# A nanobody against a Hyphomicrobiales tail assembly chaperone

Our target was a tail assembly chaperone from Hyphomicrobiales, possibly just one domain of it. The site was largely helical, with hydrophobic and charged side chains lying close together.

Target sequence: MSTFEFDGFDAYSLDENLENGQGVTIEYDDGRRFTIHRAGGANKRFGQLLSARMKPLARKIETGTLPDETANRILAEVYAATVIIGWEGITSKGQPVPFTAENVVAFLLAMPEVFTAIRQDANNLANFRREATEIAAKN

Starting nanobody: QVQLQESGGGLVQAGGSLRLSCAASGSKYLPDSMGWYRQAPGKQREFVAISLLRSTDYAGSVKGRFTISRDNAKNTVYLQMNSLEPEDTAVYYCNVKKLMFEYWGQGTQVTVSA

In silico complex, binder last:
Amino acid sequence: MSTFEFDGFDAYSLDENLENGQGVTIEYDDGRRFTIHRAGGANKRFGQLLSARMKPLARKIETGTLPDETANRILAEVYAATVIIGWEGITSKGQPVPFTAENVVAFLLAMPEVFTAIRQDANNLANFRREATEIAAKN
Amino acid sequence: QVQLQESGGGLVQAGGSLRLSCAASGSKYLPDSMGWYRQAPGKQREFVAISLLRSTDYAGSVKGRFTISRDNAKNTVYLQMNSLEPEDTAVYYCNVKKLMFEYWGQGTQVTVSA
């Protein structure tokens, strides 16, 4: 068991609080923000839940017969449960949509390019380094 | 669920150019990333270039000589390789990540003669 916490090297070091604690808030459209954990690393629940959901589908995955829509839904559910921990400014017909797992899944399925952008950001190590701050998803 | 078709490899003299292509078919979903890796004989597979939704990145050894681009309508990624050197000789592999899955092409040989 390590007894050292070495100083410096912040540009090379990941911050577990960003990966799996408070998260990183990213704006995807004007005033519309998601707060996310990393899809991996210190966020152990992501890998555990994804593996659990894929295990009963192993044959379909190996034979290439798992429909893309099913895979997309599973990934949306795993992201809603383990990666997306909050949102701001998400509305429907002018009314705020409550932040719930069901509503997050509905959003991700309705907005596939936003879901892709969220996945890119949740896998981008630069977002979770000690010197990282909020980074806008569009740049 | 994704089939990868690579093309564009071959033999070229040093200083020449090649353009690799990799078409991803079998899915309506836009891949999360498309990119290129290479493996020279006796070496480990190494990163060359990647195209994400809104960014690209390159290995230091190819910056300024190689350009990755992506045609999302065709789900095709291209690698324009200019100013080729003998050290660029390798099998080049297309890599595609889509949703939770990673796919590799069969590889295309690029040989750069002195």
């Amino acid at each position: 068991m390590s007894t050292f916490e070495f100083d410096g090297f912040d540009a090379y070091s990941l911050d577990e609080n960003l990966e799996n604690g408070q998260g990183v808030t990213i704006e995807y459209d004007d005033g519309r923000r998601f707060t996310i954990h990393r899809a991996g690393g210190a966020n152990k629940r992501f890998g555990q839940l994804l593996s659990a959901r894929m295990k009963p589908l192993a044959r379909k995955i190996e034979t290439g017969t798992l429909p893309d829509e099913t895979a997309n839904r599973i990934l949306a559910e795993v992201y809603a449960a383990t990666v997306i921990i909050g949102w701001e400014g998400i509305t429907s017909k002018g009314q705020p949509v409550p932040f719930t797992a069901e509503n997050v899944v509905a959003f991700l399925l309705a907005m596939p390019e936003v879901f892709t952008a969220i996945r890119q950001d949740a896998n981008n190590l630069a977002n979770f380094r000690r010197e990282a701050t909020e980074i806008a998803a569009k740049n | 669920q994704v089939q990868l078709q690579e093309s564009g490899g071959g033999l070229v003299q040093a200083g020449g150019s090649l353009r690799l292509s990799c078409a991803a078919s079998g899915s309506k979903y836009l891949p999360d990333s498309m990119g290129w890796y290479r493996q020279a004989p006796g070496k480990q597979r190494e990163f060359v270039a990647i195209s994400l939704l809104r960014s690209t990145d390159y290995a230091g050894s190819v910056k300024g000589r190689f350009t990755i681009s992506r045609d999302n309508a065709k789900n095709t990624v291209y690698l324009q390789m200019n100013s080729l050197e003998p050290e660029d000789t390798a099998v080049y592999y297309c890599n595609v990540k889509k949703l939770m899955f990673e796919y590799w092409g069969q590889g295309t040989q690029v040989t750069v003669s002195a």

Residues are numbered sequentially along each chain, without an antibody numbering scheme. Every structure and outcome here is a model prediction, and experiments might show something different.

At the start, the binder's CDR3 laid Leu99, Met100 and Phe101 against a patch formed by the target's Met54, Ile61, Leu66, Ala71, Asn72 and Leu75, while its Lys98 paired with target Asp68. CDR1 met Asp68, Glu69, Asn72 and Arg119, and CDR2 met the helix carrying Thr116, Ala117 and Gln120. Each design was made from the best one so far, which I'll call the reference.

## The CDR loops around target Asp68 and Leu75

Y29F+L52D+L99H seemed to hurt predicted binding badly. In the reference, binder Tyr29 had rested on target Asp68, Glu69 and Asn72, Leu52 on Gln120, and Leu99 on Ala71, Asn72 and Leu75. The swaps removed a hydroxyl and made both leucine positions polar. No reliable pose emerged, and we could not single out one swap as the cause.

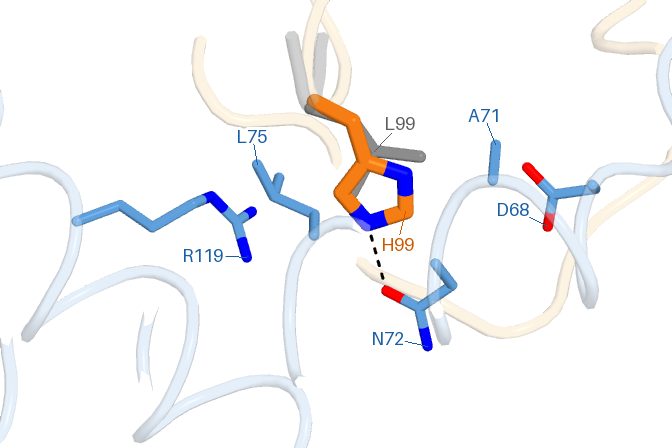
L99H near target Ala71, Asn72 and Leu75, with the old side chain in gray, the new one in orange and target residues in blue. In every panel, a dashed line is a polar contact in that particular model; the discussion ignores those that don't recur across predictions.

L99S left the binder's modelled hold on the target far looser than the reference's, again without a trustworthy pose. Serine is small and polar, so it probably could not cover the surface of target Ala71 and Leu75 as leucine had.

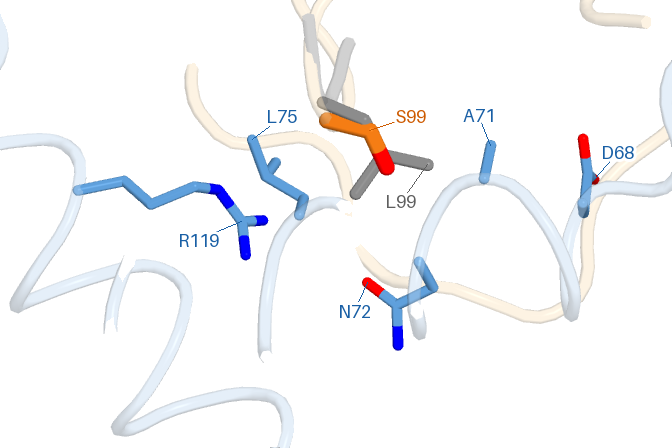
L99S beside target Ala71, Asn72 and Leu75.

S27G behaved as an improved binder in the predictions and became the reference. Binder Ser27 had hydrogen-bonded to target Asp68, which glycine only grazed. However, the backbone of binder Lys28 now bonded to Asp68, and Tyr29 gained a hydrogen bond to target Asn72 and packing against Pro112. Giving up the serine's bond apparently let its neighbours settle more favourably.

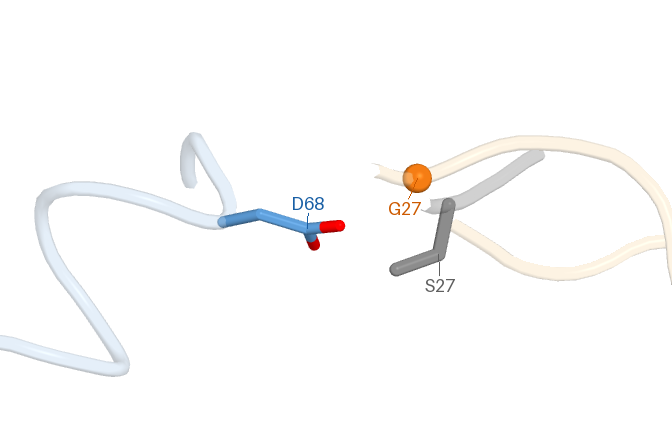
S27G beside target Asp68.

Relative to that reference, L99V made a far poorer predicted binder, which could not be placed with confidence. Valine kept the position hydrophobic, but it is shorter and branches next to the backbone. It may have lacked leucine's reach toward target Ala71, Asn72 and Leu75.

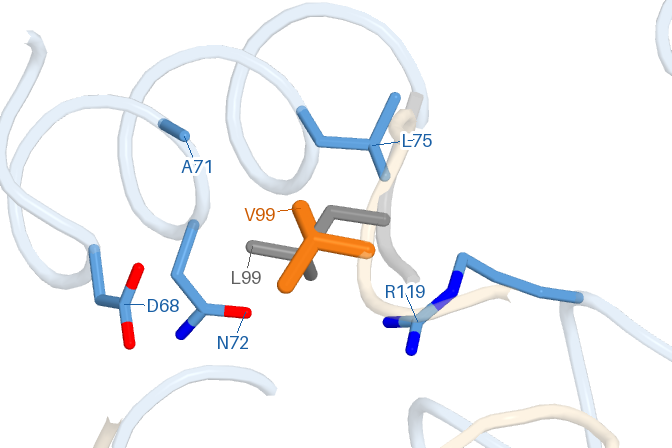
L99V with target Ala71, Asn72 and Leu75.

G27S+K98H+L99F was expected to lose a great deal of affinity. It restored the serine near target Asp68, replaced the lysine that formed a salt bridge to that residue, and put an aromatic ring where leucine had met Ala71, Asn72 and Leu75. With no dependable pose, the contributions of the swaps could not be separated.

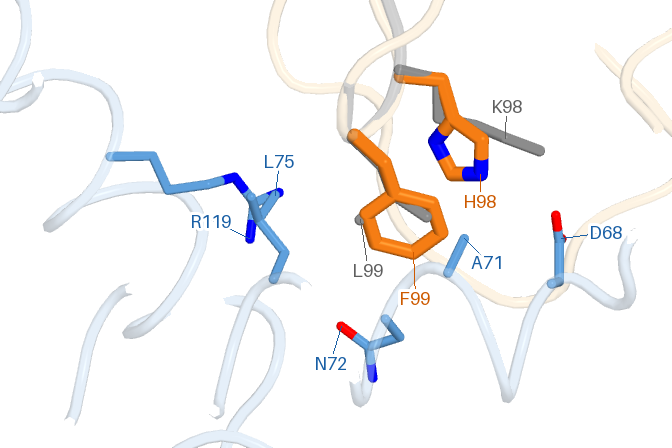
L99F and K98H near target Asp68, Ala71, Asn72 and Leu75.

## The rim and the hydrophobic patch

S55Q seemed not to matter for predicted binding, so we kept the serine. This CDR2 residue only brushed target Gln120, and the longer glutamine did no more, as you might expect at the edge of an interface.

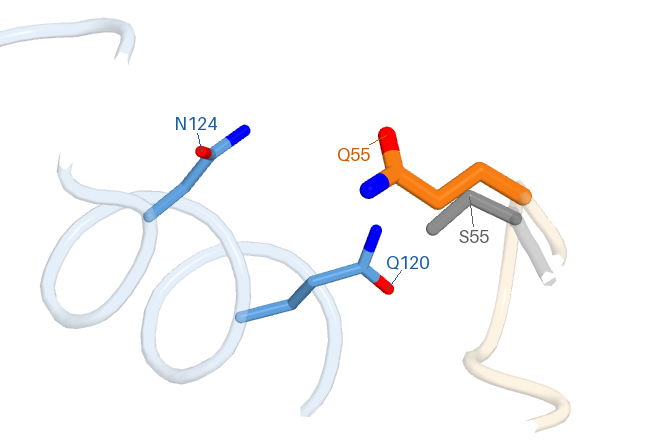
S55Q near target Gln120 and Asn124.

M100I left the computed hold about as it was and was not adopted. Isoleucine kept methionine's contacts with target Met54, Ala71 and Leu75 and added Ile61. Binder Leu99 picked up target Asp68, and Phe101 traded Met54 and Ile61 for Ala71, while Tyr29 lost its hydrogen bond to Asn72. The gains and losses appeared to cancel.

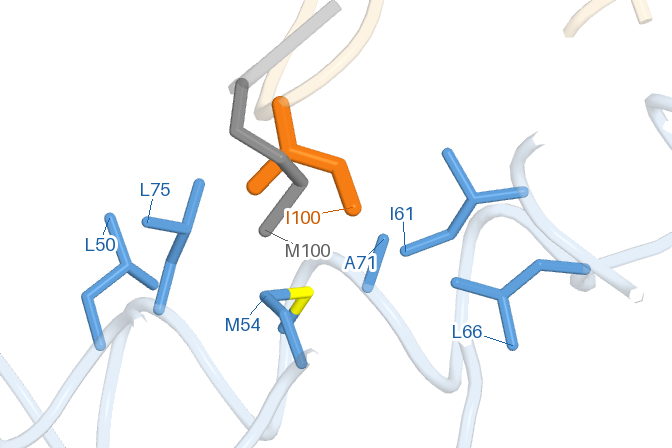
M100I among target Met54, Ile61, Ala71 and Leu75.

L30I behaved in the model as a binder roughly equivalent to the reference, which stayed in place. Both isomers lay against target Glu113, suggesting that either hydrophobic shape would serve. The backbone bond from binder Lys28 to target Asp68 disappeared, at little apparent cost.

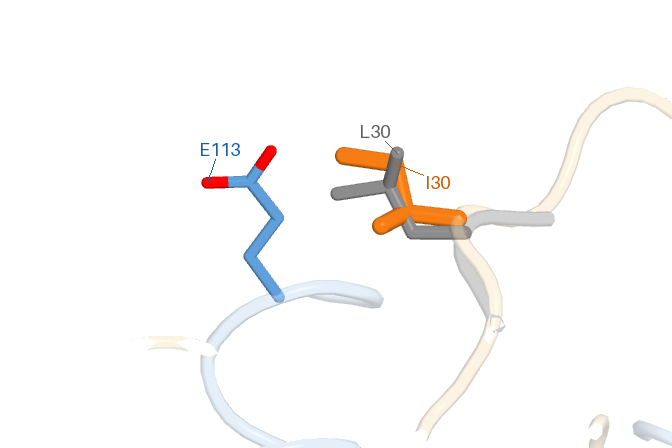
L30I beside target Glu113.

Relative to the reference, Y29W+R54M+F101N made a much poorer predicted binder, with no credible pose. Binder Tyr29 had engaged target Asp68, Asn72 and Pro112, Arg54 had skimmed Tyr28, Ala117 and Gln120, and Phe101 had leaned on Met54, Ile61 and Leu66. A polar asparagine would suit that last, oily surface poorly, but the bulkier tryptophan or the lost charge could also have contributed.

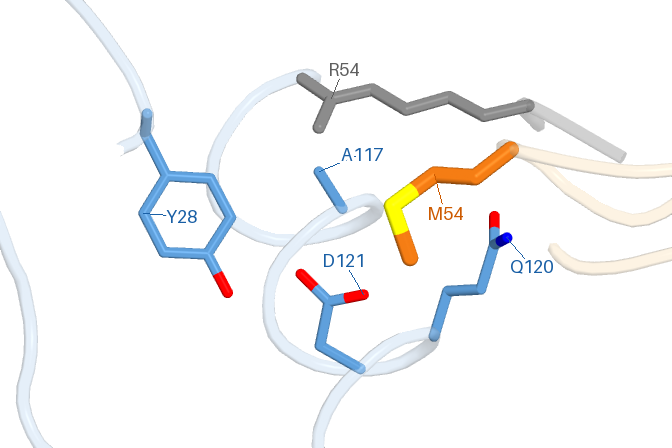
R54M near target Tyr28, Ala117, Gln120 and Asp121, with the variant laid onto the earlier design's pose.

## CDR3, CDR1 and the target's acidic residues

K98H, on its own, was predicted to gain a great deal of affinity, and it became the reference. Lysine's salt bridge to target Asp68 gave way to a histidine that both hydrogen-bonded to the aspartate and packed against it. Binder Lys28 gained packing on target Asp68 and Glu69, and Met100 reached Leu50. The compact ring perhaps allowed a closer fit that was worth more than the charge pair. Notice that this swap had also been in the unsuccessful G27S+K98H+L99F design, where its companions evidently masked the benefit.

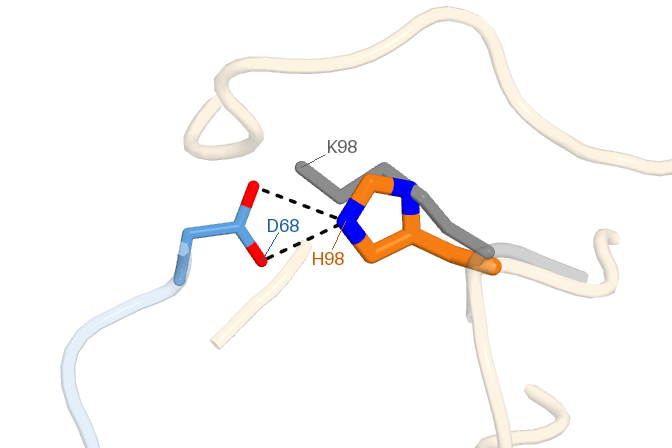
K98H beside target Asp68.

L99F alone seemed to hurt modelled binding severely, and no convincing pose remained. Phenylalanine was probably too bulky for leucine's place against target Ala71, Asn72 and Leu75. Taken with serine and valine, this suggested a site that selected for size and shape as well as hydrophobicity.

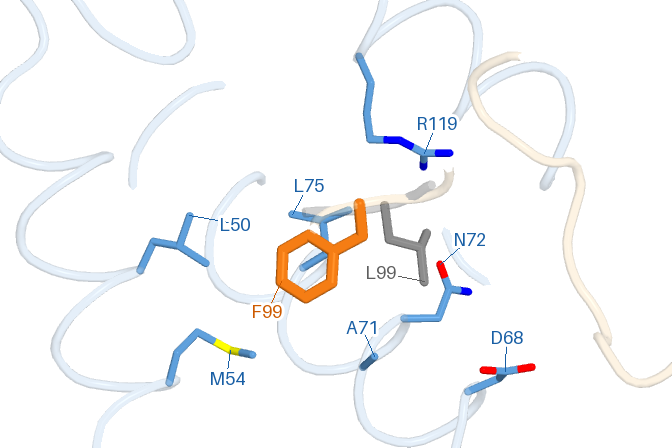
L99F near target Ala71, Asn72 and Leu75.

L30N left the predicted hold far looser. Leucine had packed against target Glu113, but asparagine found no lasting partner. Binder Lys28 also lost its backbone bond to Asp68 and its packing on Asp68 and Glu69. New contacts from binder Asp32 to target Thr116 and from Leu53 to Glu113 did not compensate. Since isoleucine had been tolerated, a hydrophobic residue here may have helped keep CDR1 in position.

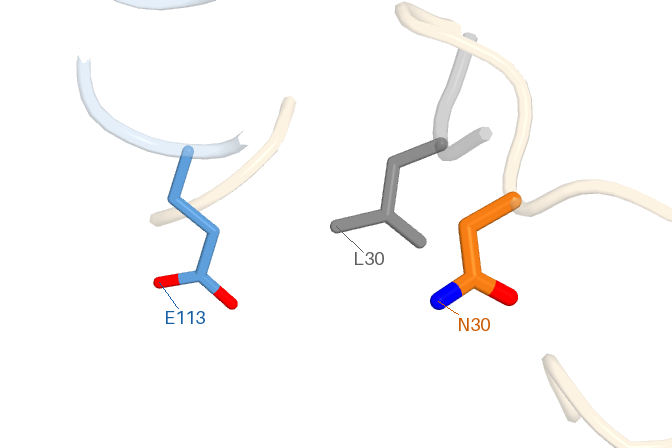
L30N beside target Glu113.

K28D+R54H+H98R behaved as a heavily compromised binder in the calculations. At binder position 28, aspartate kept the backbone bond to target Asp68, but it lost lysine's salt bridge to Glu69 and brought negative charge close to both acids. His54 merely grazed target Gln120, whereas arginine had bonded to the backbone of Asn139. Arg98 formed a salt bridge to Asp68 in place of histidine's hydrogen bond and packing. Binder Tyr29 and Met100 also lost touch with target Glu69 and Ile74, respectively. Charge repulsion was a plausible cause, though it was not tested alone.

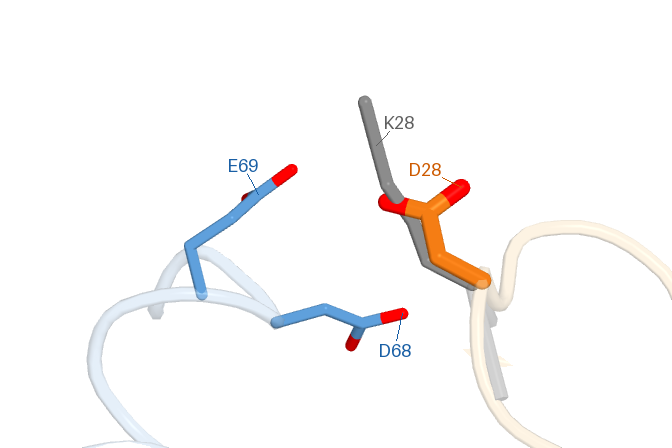
K28D beside target Asp68 and Glu69.

## CDR2 and its neighbouring loops

Relative to the reference, G27N+L52N+L53F made a better predicted binder, and all three swaps were carried forward. Asn27, like glycine, hardly touched target Asp68, and Asn52 gave up most of leucine's contact with Gln120. Phe53 lost a backbone bond to Gln120 but extended its packing from Thr116 and Ala117 to Glu113, which binder Leu30 no longer covered. Binder Arg54 now lay against target Ala117 and bonded to its backbone, while the backbone of Tyr29 bonded to Asp68. The broad ring may have suited this helical face, but the credit belonged to the combination.

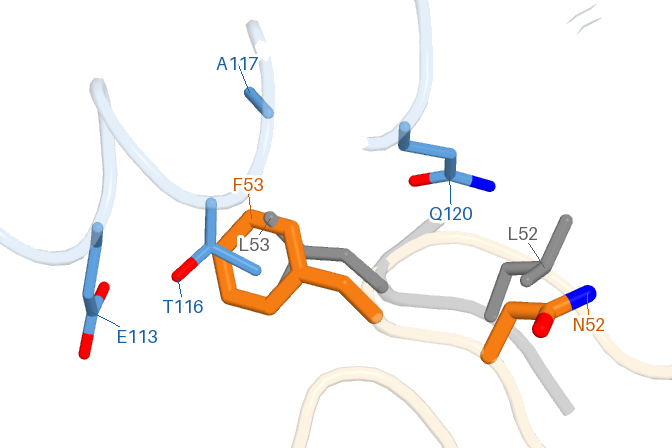
L53F and L52N along target Glu113, Thr116, Ala117 and Gln120.

H98D was predicted to lose much of the new reference's affinity and yielded no reliable pose. It replaced the ring that had bonded to and packed against target Asp68 with another carboxylate. The two negative charges most likely repelled each other.

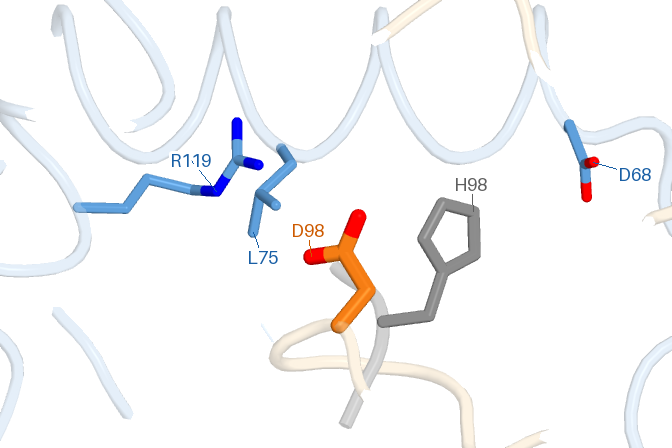
H98D near target Asp68, Leu75 and Arg119.

M100I, tried on this reference, seemed to hurt predicted binding. Methionine by now reached target Leu50, Met54, Ala71, Ile74 and Leu75, and isoleucine missed Ala71 and Ile74. Binder Phe101 also came away from target Met54 and Leu66, and Gln1 lost its bond to the backbone of Ile61. The same swap had been neutral earlier, so methionine's length and flexibility may have mattered more once it was engaging more of the patch.

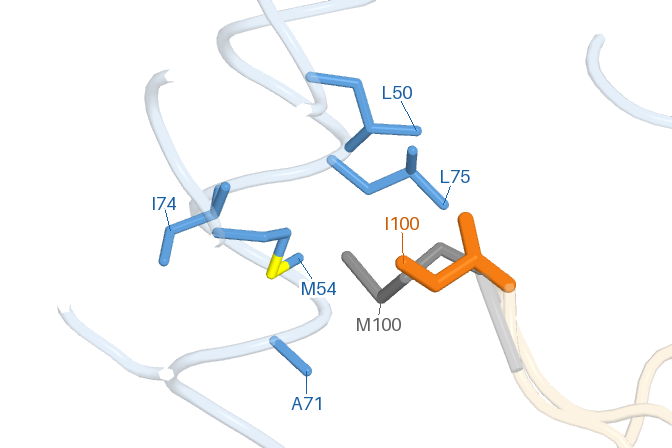
M100I among target Leu50, Met54, Ala71, Ile74 and Leu75.

G26P left the modelled hold far looser. Glycine had only brushed target Asp68, and proline made no steady contact, so the larger changes lay elsewhere. Binder Lys28 lost its backbone bond and packing with Asp68, and Gln1 lost its bond to target Ile61, although Asn52 gained packing on Gln120. Proline's constrained backbone may have forced CDR1 into a less suitable shape.

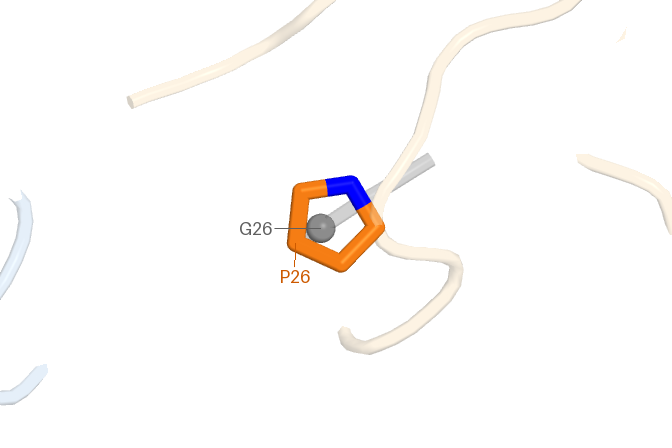
G26P, with the old binder laid onto the new pose and no target residue close enough to be drawn.

## The whole interface

The best design overall came from G27N+L52N+L53F and differed from the start by S27N+L52N+L53F+K98H. It was predicted to bind far better than the starting nanobody, with a confidently modelled interface.

Final nanobody: QVQLQESGGGLVQAGGSLRLSCAASGNKYLPDSMGWYRQAPGKQREFVAISNFRSTDYAGSVKGRFTISRDNAKNTVYLQMNSLEPEDTAVYYCNVKHLMFEYWGQGTQVTVSA

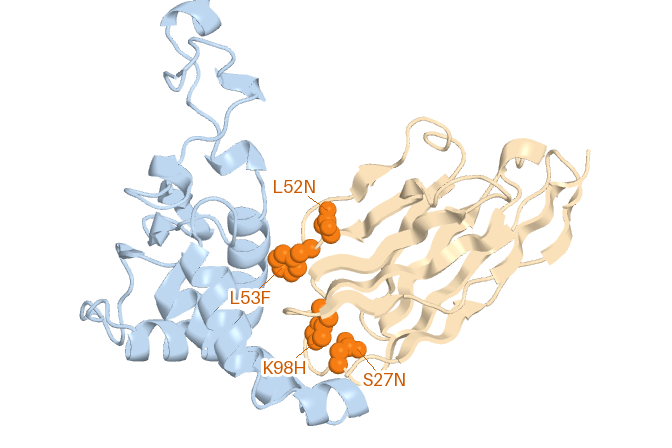
The final complex, with the target in pale blue, the binder in pale orange and side chains that differ from the start as orange spheres.

So what did this target want? The predictions favoured a closely fitted hydrophobic CDR3. That meant leucine at binder position 99 against target Ala71, Asn72 and Leu75, and a long, flexible methionine at 100 reaching Leu50 and Ile74. Phe101 covered target Met54, Ile61 and Leu66, though it was never changed alone.

Around target Asp68 and Glu69, they favoured histidine over lysine at binder position 98. The best design also placed Lys28 against both acids and Tyr29 against Asp68, Asn72 and Pro112. On the other side, binder Asp32 paired with target Arg119, Phe53 covered Glu113, Thr116 and Ala117, and Arg54 engaged Ala117, Gln120 and Asp121, although no single swap established their individual worth.

The predictions argued against smaller or bulkier residues at binder position 99, negative charge at 98 and probably 28, asparagine in place of the hydrophobic residue at 30, and proline at 26. They favoured choosing each side chain for how it let the whole loop sit against the target, even when that cost a hydrogen bond or a salt bridge.